# Side-chain substitutions in a minibinder against a bacterial HNH endonuclease

The starting design is a 93-residue helical minibinder, modelled against a bacterial HNH endonuclease. Every structure and outcome here comes from computation, so the rankings reflect predicted interface quality and not measured affinity.

Target sequence: MSKSRSRGSRGDGGSWSEAEKAAVWRKGDIIAGHDPRIWRSDKCGSKIKWDQYGTLGIYGWEIDHIKPVSRGGGDELSNLQPLHWSNNRSKGDDYPHWRCAS

Starting binder: SREQREIEEAYRGLLLAMARKGPTTLDGVAAVIAEAAREARTPAGRAWLESFLADYRAAPPSDQRQTMRLLRHAAPMEARKERRWRRFGIPPR

This is the structural model for those sequences.
């Protein structure tokens, strides 16, 4: 196992469907006064933007496995959350306790 | 892909510049992003950093503060990986 899975991909390294991305997006916290189709907040309180999915933009976000794939976590929606890319990098494979990028 | 790698390289350059300069103001962060864009090694990297800078400048101060916190958090981690590679030949993770 010399190659690692790309951060933010499915357990097998594949891409998420549009329906799966939308379902995970809806788990993000609603921000008062902002359109929830465009803006959400991740578990760390970081603002994320729908159309910056998969980018390193200032509002870029990824789909995170709450229980990491490396620890046996699966692709079910209950094990997924949207995270700003920097928070996802801070989390890494930490579970169940992990730290936000502050 | 090659473009994705060039963008990641440019972002790594931004993080290393953040670690060196240590800006503590919102305008200081913008200056570091702008310098990183000018120093980018590829057109794709530069274009992406210019877009990043444009988004940052258009953002309200609260979103700029978020970006500053996140970049300041990531920068020392990237600088540590770079020192390990230069000093000990250990590839970045």
């Amino acid at each position: 196992m010399s190659k690692s899975r790309s951060r933010g991909s499915r357990g097998d390294g594949g891409s998420w469907s549009e329906a799966e991305k939308a379902a995970v997006w809806r788990k993000g916290d609603i921000i008062a006064g902002h359109d929830p189709r465009i803006w959400r907040s991740d578990k760390c309180g970081s603002k994320i933007k729908w159309d910056q999915y998969g980018t390193l933009g200032i509002y870029g976000w990824e789909i995170d496995h709450i229980k990491p794939v490396s620890r046996g976590g699966g692709d079910e929606l209950s094990n997924l959350q949207p995270l700003h890319w920097s928070n996802n990098r801070s989390k890494g494979d930490d579970y169940p306790h992990w730290r936000c990028a502050s | 892909s090659r473009e994705q790698r060039e963008i990641e390289e440019a972002y790594r350059g931004l993080l290393l510049a953040m670690a060196r300069k240590g800006p503590t103001t919102l305008d200081g962060v913008a200056a570091v992003i702008a310098e990183a864009a000018r120093e980018a090694r590829t057109p794709a990297g530069r274009a992406w950093l210019e877009s990043f800078l444009a988004d940052y400048r258009a953002a309200p101060p609260s979103d700029q503060r978020q970006t500053m916190r996140l970049l300041r958090h990531a920068a020392p981690m990237e600088a540590r990986k770079e020192r390990r590679w230069r000093r000990f030949g250990i590839p970045p993770r």

The binder meets the target with helices 1, 3 and 4. On helix 1, E8 forms a salt bridge with target R89, and Y11 rests against target L56 and W85. Helix 3 follows a target loop: binder W48 meets target L56, binder F52 covers target G57 and I58, and binder D55 touches target I58 while hydrogen-bonding to target Q52.

On helix 4, D63 pairs with target K47 and hydrogen-bonds to target Y59, while Q66 lies against target S46 and K47, bonding to the latter's backbone. Further along this helix, T67 meets target I58, R69 meets target S102, and L70 sits against target H84 and S86. Binder H73 hydrogen-bonds to target S90 and the backbone of target A101.

All substitutions are in the binder. Each trial modifies the best design so far, called the reference, and is compared with it.

## Trial 1: H73L

H73L is disfavored by the calculation, and the starting design remains the reference. Leucine touches target S102, but its side chain cannot make the hydrogen bonds that histidine offers target S90 and A101. Binder Q66 also leaves target S46 and K47 for target S102. The cost may therefore include both the local polar contacts and a rearrangement along helix 4.

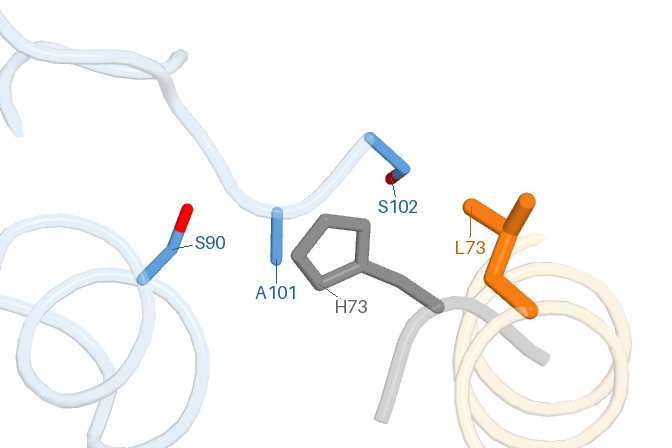
H73L beside target S90, A101 and S102, with the old side chain in gray, the new one in orange and target residues in blue. Throughout, dashed lines are the polar contacts of just the one model drawn; only those that persist from model to model count as bonds in the text.

## Trial 2: A74L

A74L comes out ahead in the prediction and is carried forward. Alanine only grazes target S86, whereas leucine reaches both W85 and S86 on the target helix. Binder L70 also gains contact with target A101. A likely explanation is that the longer nonpolar side chain fills spare room beside the tryptophan, with no polar interaction to sacrifice at position 74.

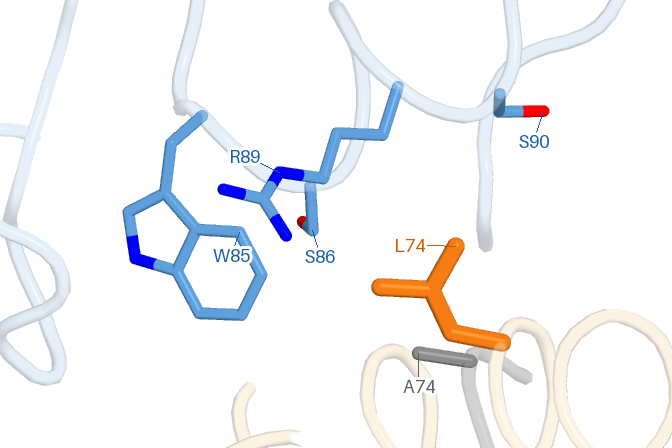
A74L with target W85, S86, R89 and S90.

## Trial 3: D55A and D63N

Together, D55A and D63N fall far behind in the prediction, and neither is kept. The binder adopts a different pose, in which position 55 leaves target I58 for target W85 and R89. Binder N63 bonds to the backbone of target G54, replacing aspartate's links to target K47 and Y59. Removing the charge that pairs with that lysine may release an anchor, although the effects of the two substitutions cannot be separated.

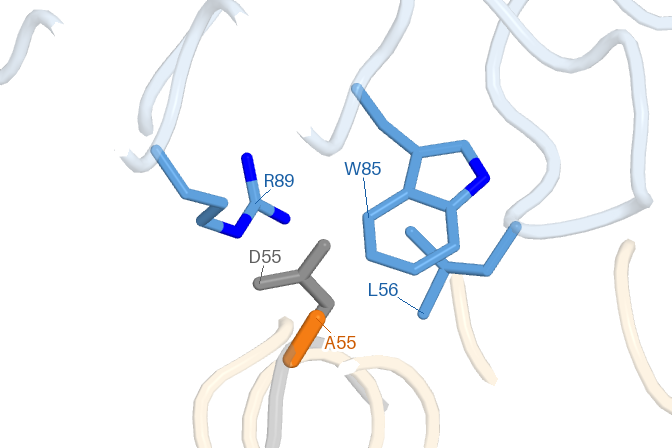
D55A with target L56, W85 and R89, the old binder laid onto the new pose.

## Trial 4: F52K

The calculation strongly disfavors F52K, so the reference stands. Phenylalanine lies over target G57 and I58, but the lysine variant cannot be placed reliably on the target, leaving no new contacts to interpret. Glycine exposes its backbone to a flat ring, and isoleucine offers a nonpolar surface. A flexible, charged side chain is probably a poor partner for that combination.

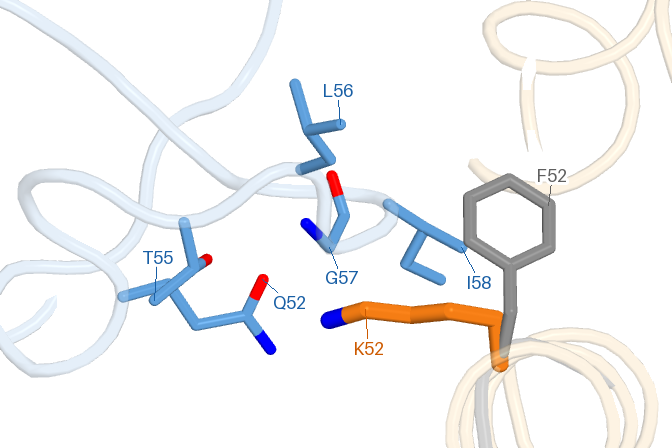
F52K laid onto the earlier design's pose, with target Q52, T55, L56, G57 and I58.

## Trial 5: A59I

A59I comes out about level with the reference and is not adopted. In this binder loop, alanine just brushes target I58 and Y59, while isoleucine makes fuller contact with both. Binder L74 and M77 also gain contact with target S90. The larger side chain evidently fits, but touching more of the target does not necessarily improve a design.

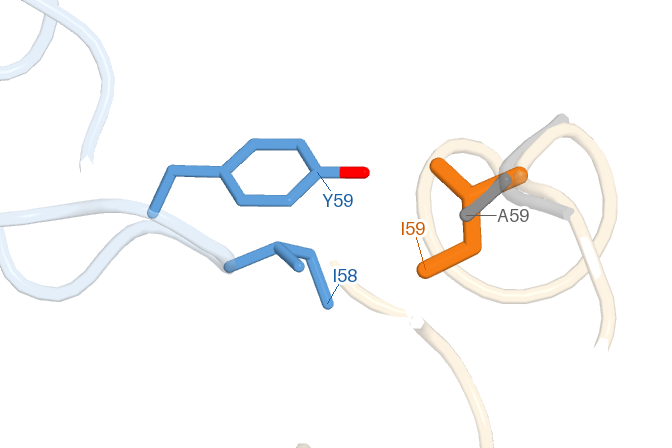
A59I beside target I58 and Y59.

## Trial 6: F52Y

With F52Y the prediction is essentially unchanged, and the reference keeps phenylalanine. Tyrosine covers the same target residues, G57 and I58, and its hydroxyl gains no hydrogen bond to the target. Set beside the lysine result, this suggests that the shared aromatic ring is the useful feature.

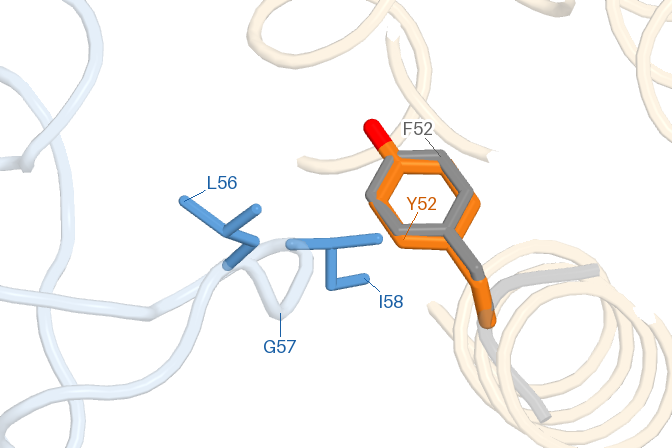
F52Y with target L56, G57 and I58.

## Trial 7: E8W and H73F

The pairing of E8W and H73F is strongly disfavored by the calculation and is dropped. Binder W8 lies against target L56 and R89 but cannot form glutamate's salt bridge. Binder F73 touches target S90 and A101 without histidine's hydrogen bond to the serine. Elsewhere, binder Q66 loses target K47 and binder L70 loses target H84. Both substitutions trade a polar interaction for bulk, and either or both could be responsible.

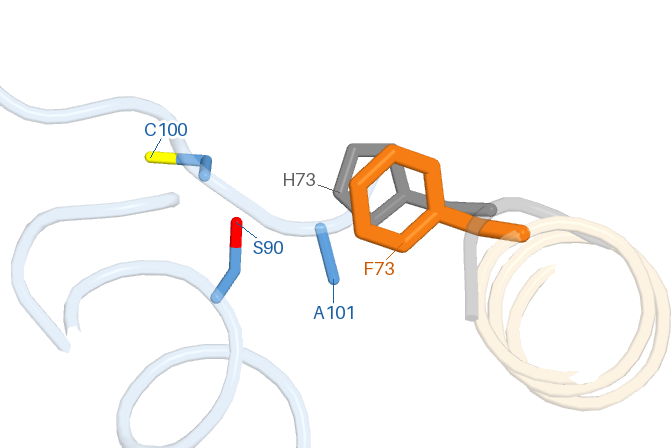
H73F with target S90, C100 and A101.

## Trial 8: E8A and T67W

E8A with T67W comes out far behind in the prediction, leaving the reference unchanged. Alanine gives up the salt bridge to target R89 and finds no lasting contact. Where threonine only skims target I58 in the reference, tryptophan bonds to that residue's backbone and also reaches target H84 and W85.

The pose shifts, separating binder Y11 from target L56 and binder F52 from target G57. The large ring may gain its contacts by displacing others, though the missing salt bridge could matter as much.

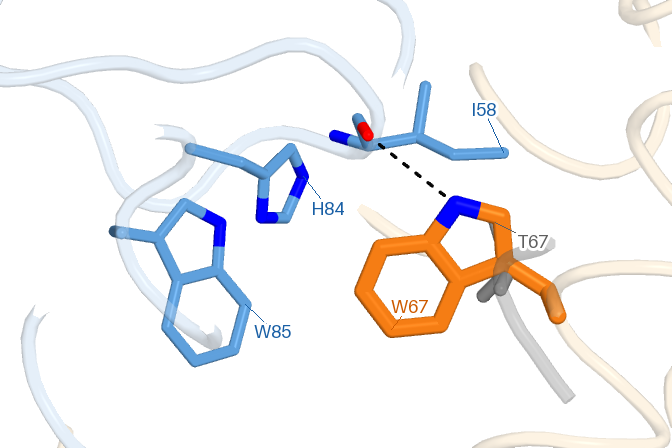
T67W among target I58, H84 and W85.

## Trial 9: A59G

A59G is heavily disfavored by the calculation, and alanine stays. Locally, little changes: the faint contact with target I58 goes, and that with target Y59 remains. Further away, binder E8 loses its salt bridge to target R89, and binder Q66 its bond to the backbone of target K47. The local contacts do not explain so large a drop. Glycine's backbone freedom may loosen the loop that positions the neighboring helices.

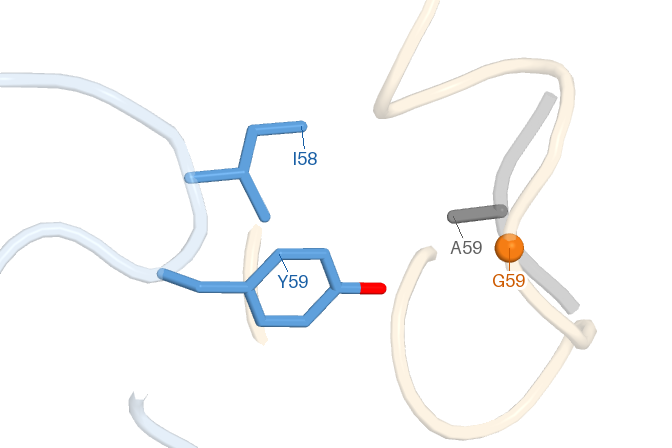
A59G next to target I58 and Y59.

## Trial 10: H73F and L74F

Combining H73F with L74F puts the design behind in the prediction, so both are set aside. Binder F74 retains contact with target W85 and S86 and extends to target R89. Binder F73, however, loses the hydrogen bond to target S90 and scarcely reaches target A101, while binder Q66 parts from target S46 and K47. These losses may outweigh the added contact, but the value of L74F alone remains unknown.

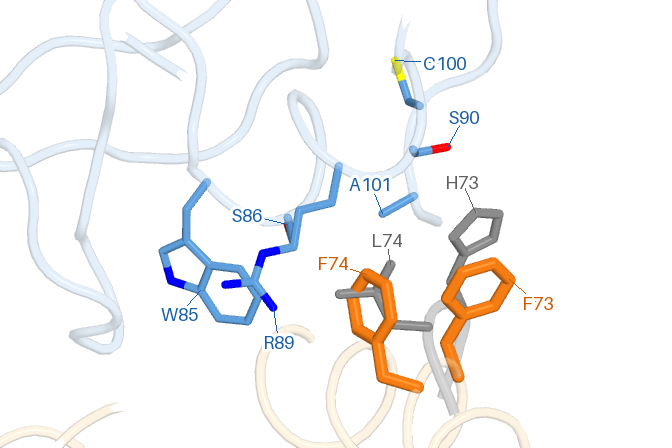
L74F and H73F with target W85, S86, R89, S90, C100 and A101.

## Trial 11: W48F and Y56H

The calculation shows no clear preference for or against W48F with Y56H, and the reference is retained. Phenylalanine rests on target L56 as tryptophan does, and binder position 56 stays at the fringe of target I58 with either side chain. A smaller ring thus appears sufficient at binder position 48, at least in this pairing.

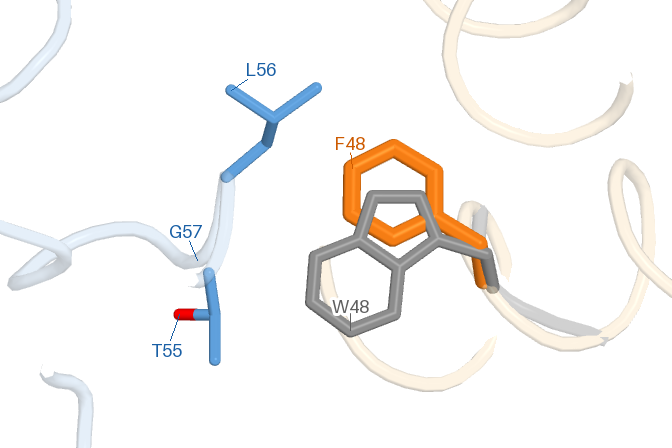
W48F beside target T55, L56 and G57.

## Trial 12: H73Q

H73Q lands far behind in the prediction and is not kept. Glutamine bonds to the backbone of target S102 in place of histidine's contacts with target S90 and A101. The salt bridge from binder E8 to target R89 also disappears, as does the bond from binder Q66 to target K47. Being polar is apparently not enough at this position, where histidine's shape and reach probably matter too.

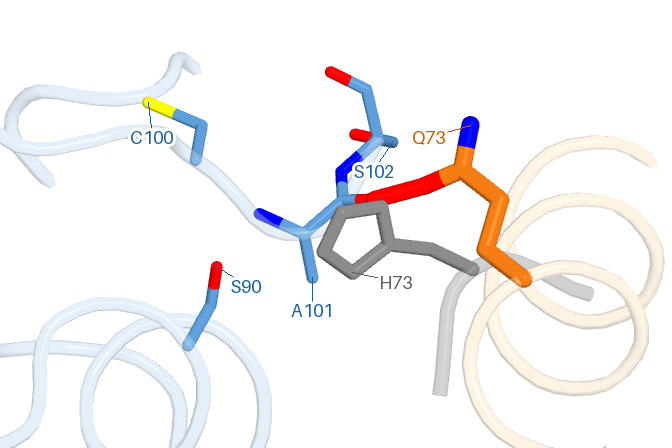
H73Q with target S90, C100, A101 and S102.

## Trial 13: A59K and Q66M

The calculation strongly disfavors A59K with Q66M, and neither goes forward. In the reference, binder A59 borders target I58 and Y59, and binder Q66 bonds to the backbone of target K47. The variant has no dependable docking arrangement, so any explanation is tentative. Methionine lacks glutamine's hydrogen-bonding amide, while lysine brings a charge near a largely nonpolar patch, and either might be costly.

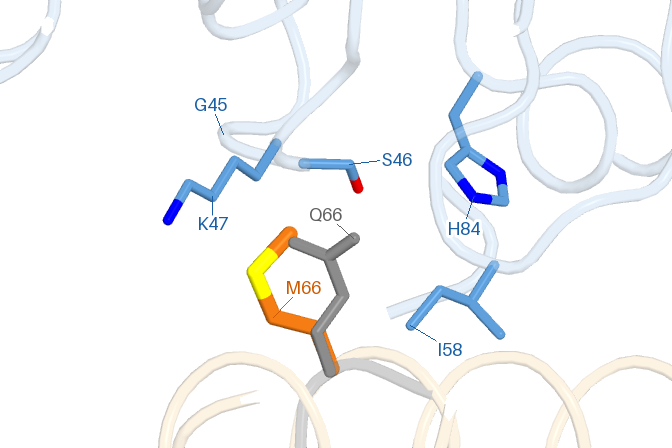
Q66M laid onto the earlier design's pose, with target G45, S46, K47, I58 and H84.

## Trial 14: T67V and H73E

T67V plus H73E comes out far behind in the prediction, and the reference holds. Valine makes fuller contact with target I58 than threonine does. Glutamate stays against target A101 but loses the hydrogen bond to target S90 and gains no salt bridge. The earlier single substitutions at binder position 73 make H73E the likelier cause, although this trial does not isolate it.

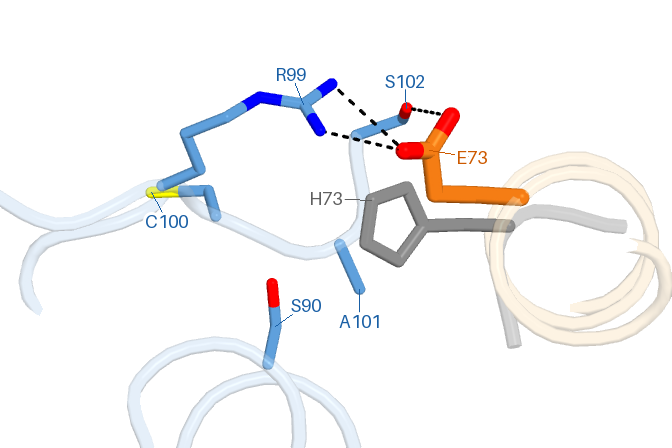
H73E with target S90, R99, C100, A101 and S102.

## Trial 15: W48Y and L70H

W48Y with L70H is strongly favored by the calculation, and both join A74L in the reference. Binder Y48 preserves the contact with target L56 and adds a hydrogen bond to its backbone. Binder H70 preserves leucine's contacts with target H84, S86 and A101 and adds a hydrogen bond to target S46.

Each side chain thus keeps its packing while pairing with a nearby polar group, which plausibly explains the gain. How the benefit divides between them is unknown.

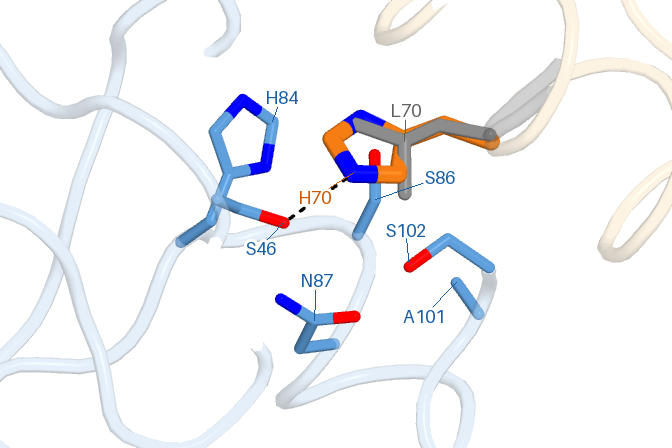
L70H among target S46, H84, S86, N87, A101 and S102.

## Trial 16: L74P

L74P comes out behind in the prediction, so leucine is retained. Proline gives up the contacts with target W85 and S86 and makes no stable replacement. The pose shifts, and binder H73 loses its bond to target S90. Because proline lacks the backbone NH that a helix uses for hydrogen bonding, it may distort helix 4 as well as remove packing.

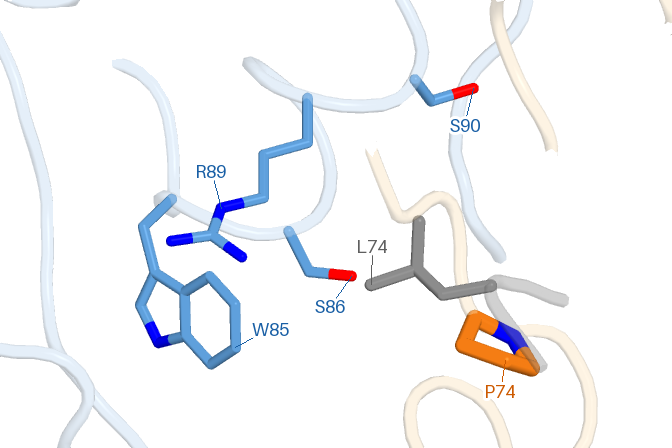
L74P with target W85, S86, R89 and S90.

## Trial 17: D55F and H73Y

D55F with H73Y is disfavored by the calculation and is not adopted. Phenylalanine touches target I58 as aspartate does, and tyrosine keeps both the hydrogen bond to target S90 and the contact with target A101. The contacts do not explain the decline, and retaining that hydrogen bond evidently does not guarantee an equal result.

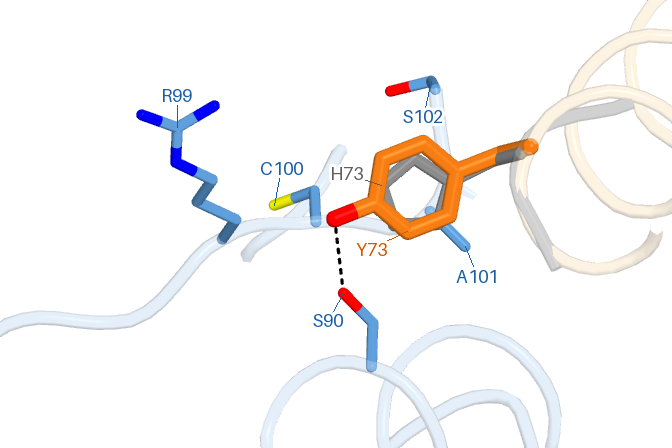
H73Y with target S90, R99, C100, A101 and S102.

## The final design and what the target favors

The best design of the series is the one from trial 15, carrying W48Y, L70H and A74L. It comes out far ahead of the start in the prediction, and its interface is modelled with confidence.

Final binder: SREQREIEEAYRGLLLAMARKGPTTLDGVAAVIAEAAREARTPAGRAYLESFLADYRAAPPSDQRQTMRHLRHLAPMEARKERRWRRFGIPPR

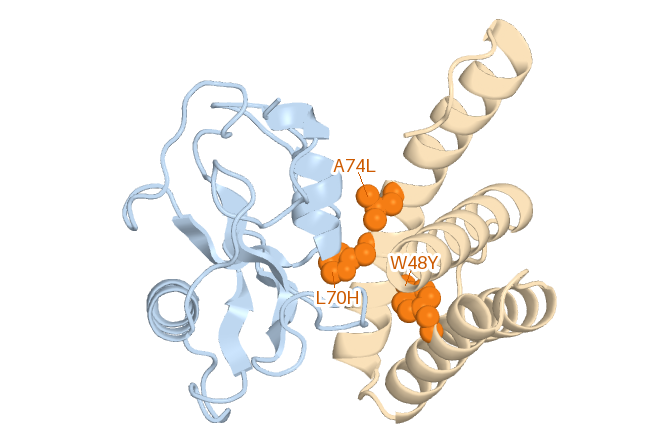
The whole final complex, with the target in pale blue, the binder in pale orange and the side chains of W48Y, L70H and A74L as orange spheres.

Along the target loop from L56 to I58, the predictions favor aromatic side chains, with phenylalanine or tyrosine at binder position 52 and a ring at 48. Beside target W85, they favor leucine at binder position 74 over alanine or proline. The largest gain comes from binder Y48 and H70 together, which combine packing with hydrogen bonds to target L56 and S46.

The favored polar arrangement has acidic binder residues E8 and D63 facing target R89 and K47, binder Q66 bonding to the backbone of target K47, and binder H73 bonding to target S90. Support is most direct for the histidine, since the others are changed only in pairs. Binder Y11 and R69 also contact the target but are untested.

The predictions argue against lysine at binder position 52, glycine at 59, proline at 74 and every tested variant that replaces H73. They also suggest caution about adding bulk at the expense of an existing salt bridge or hydrogen bond.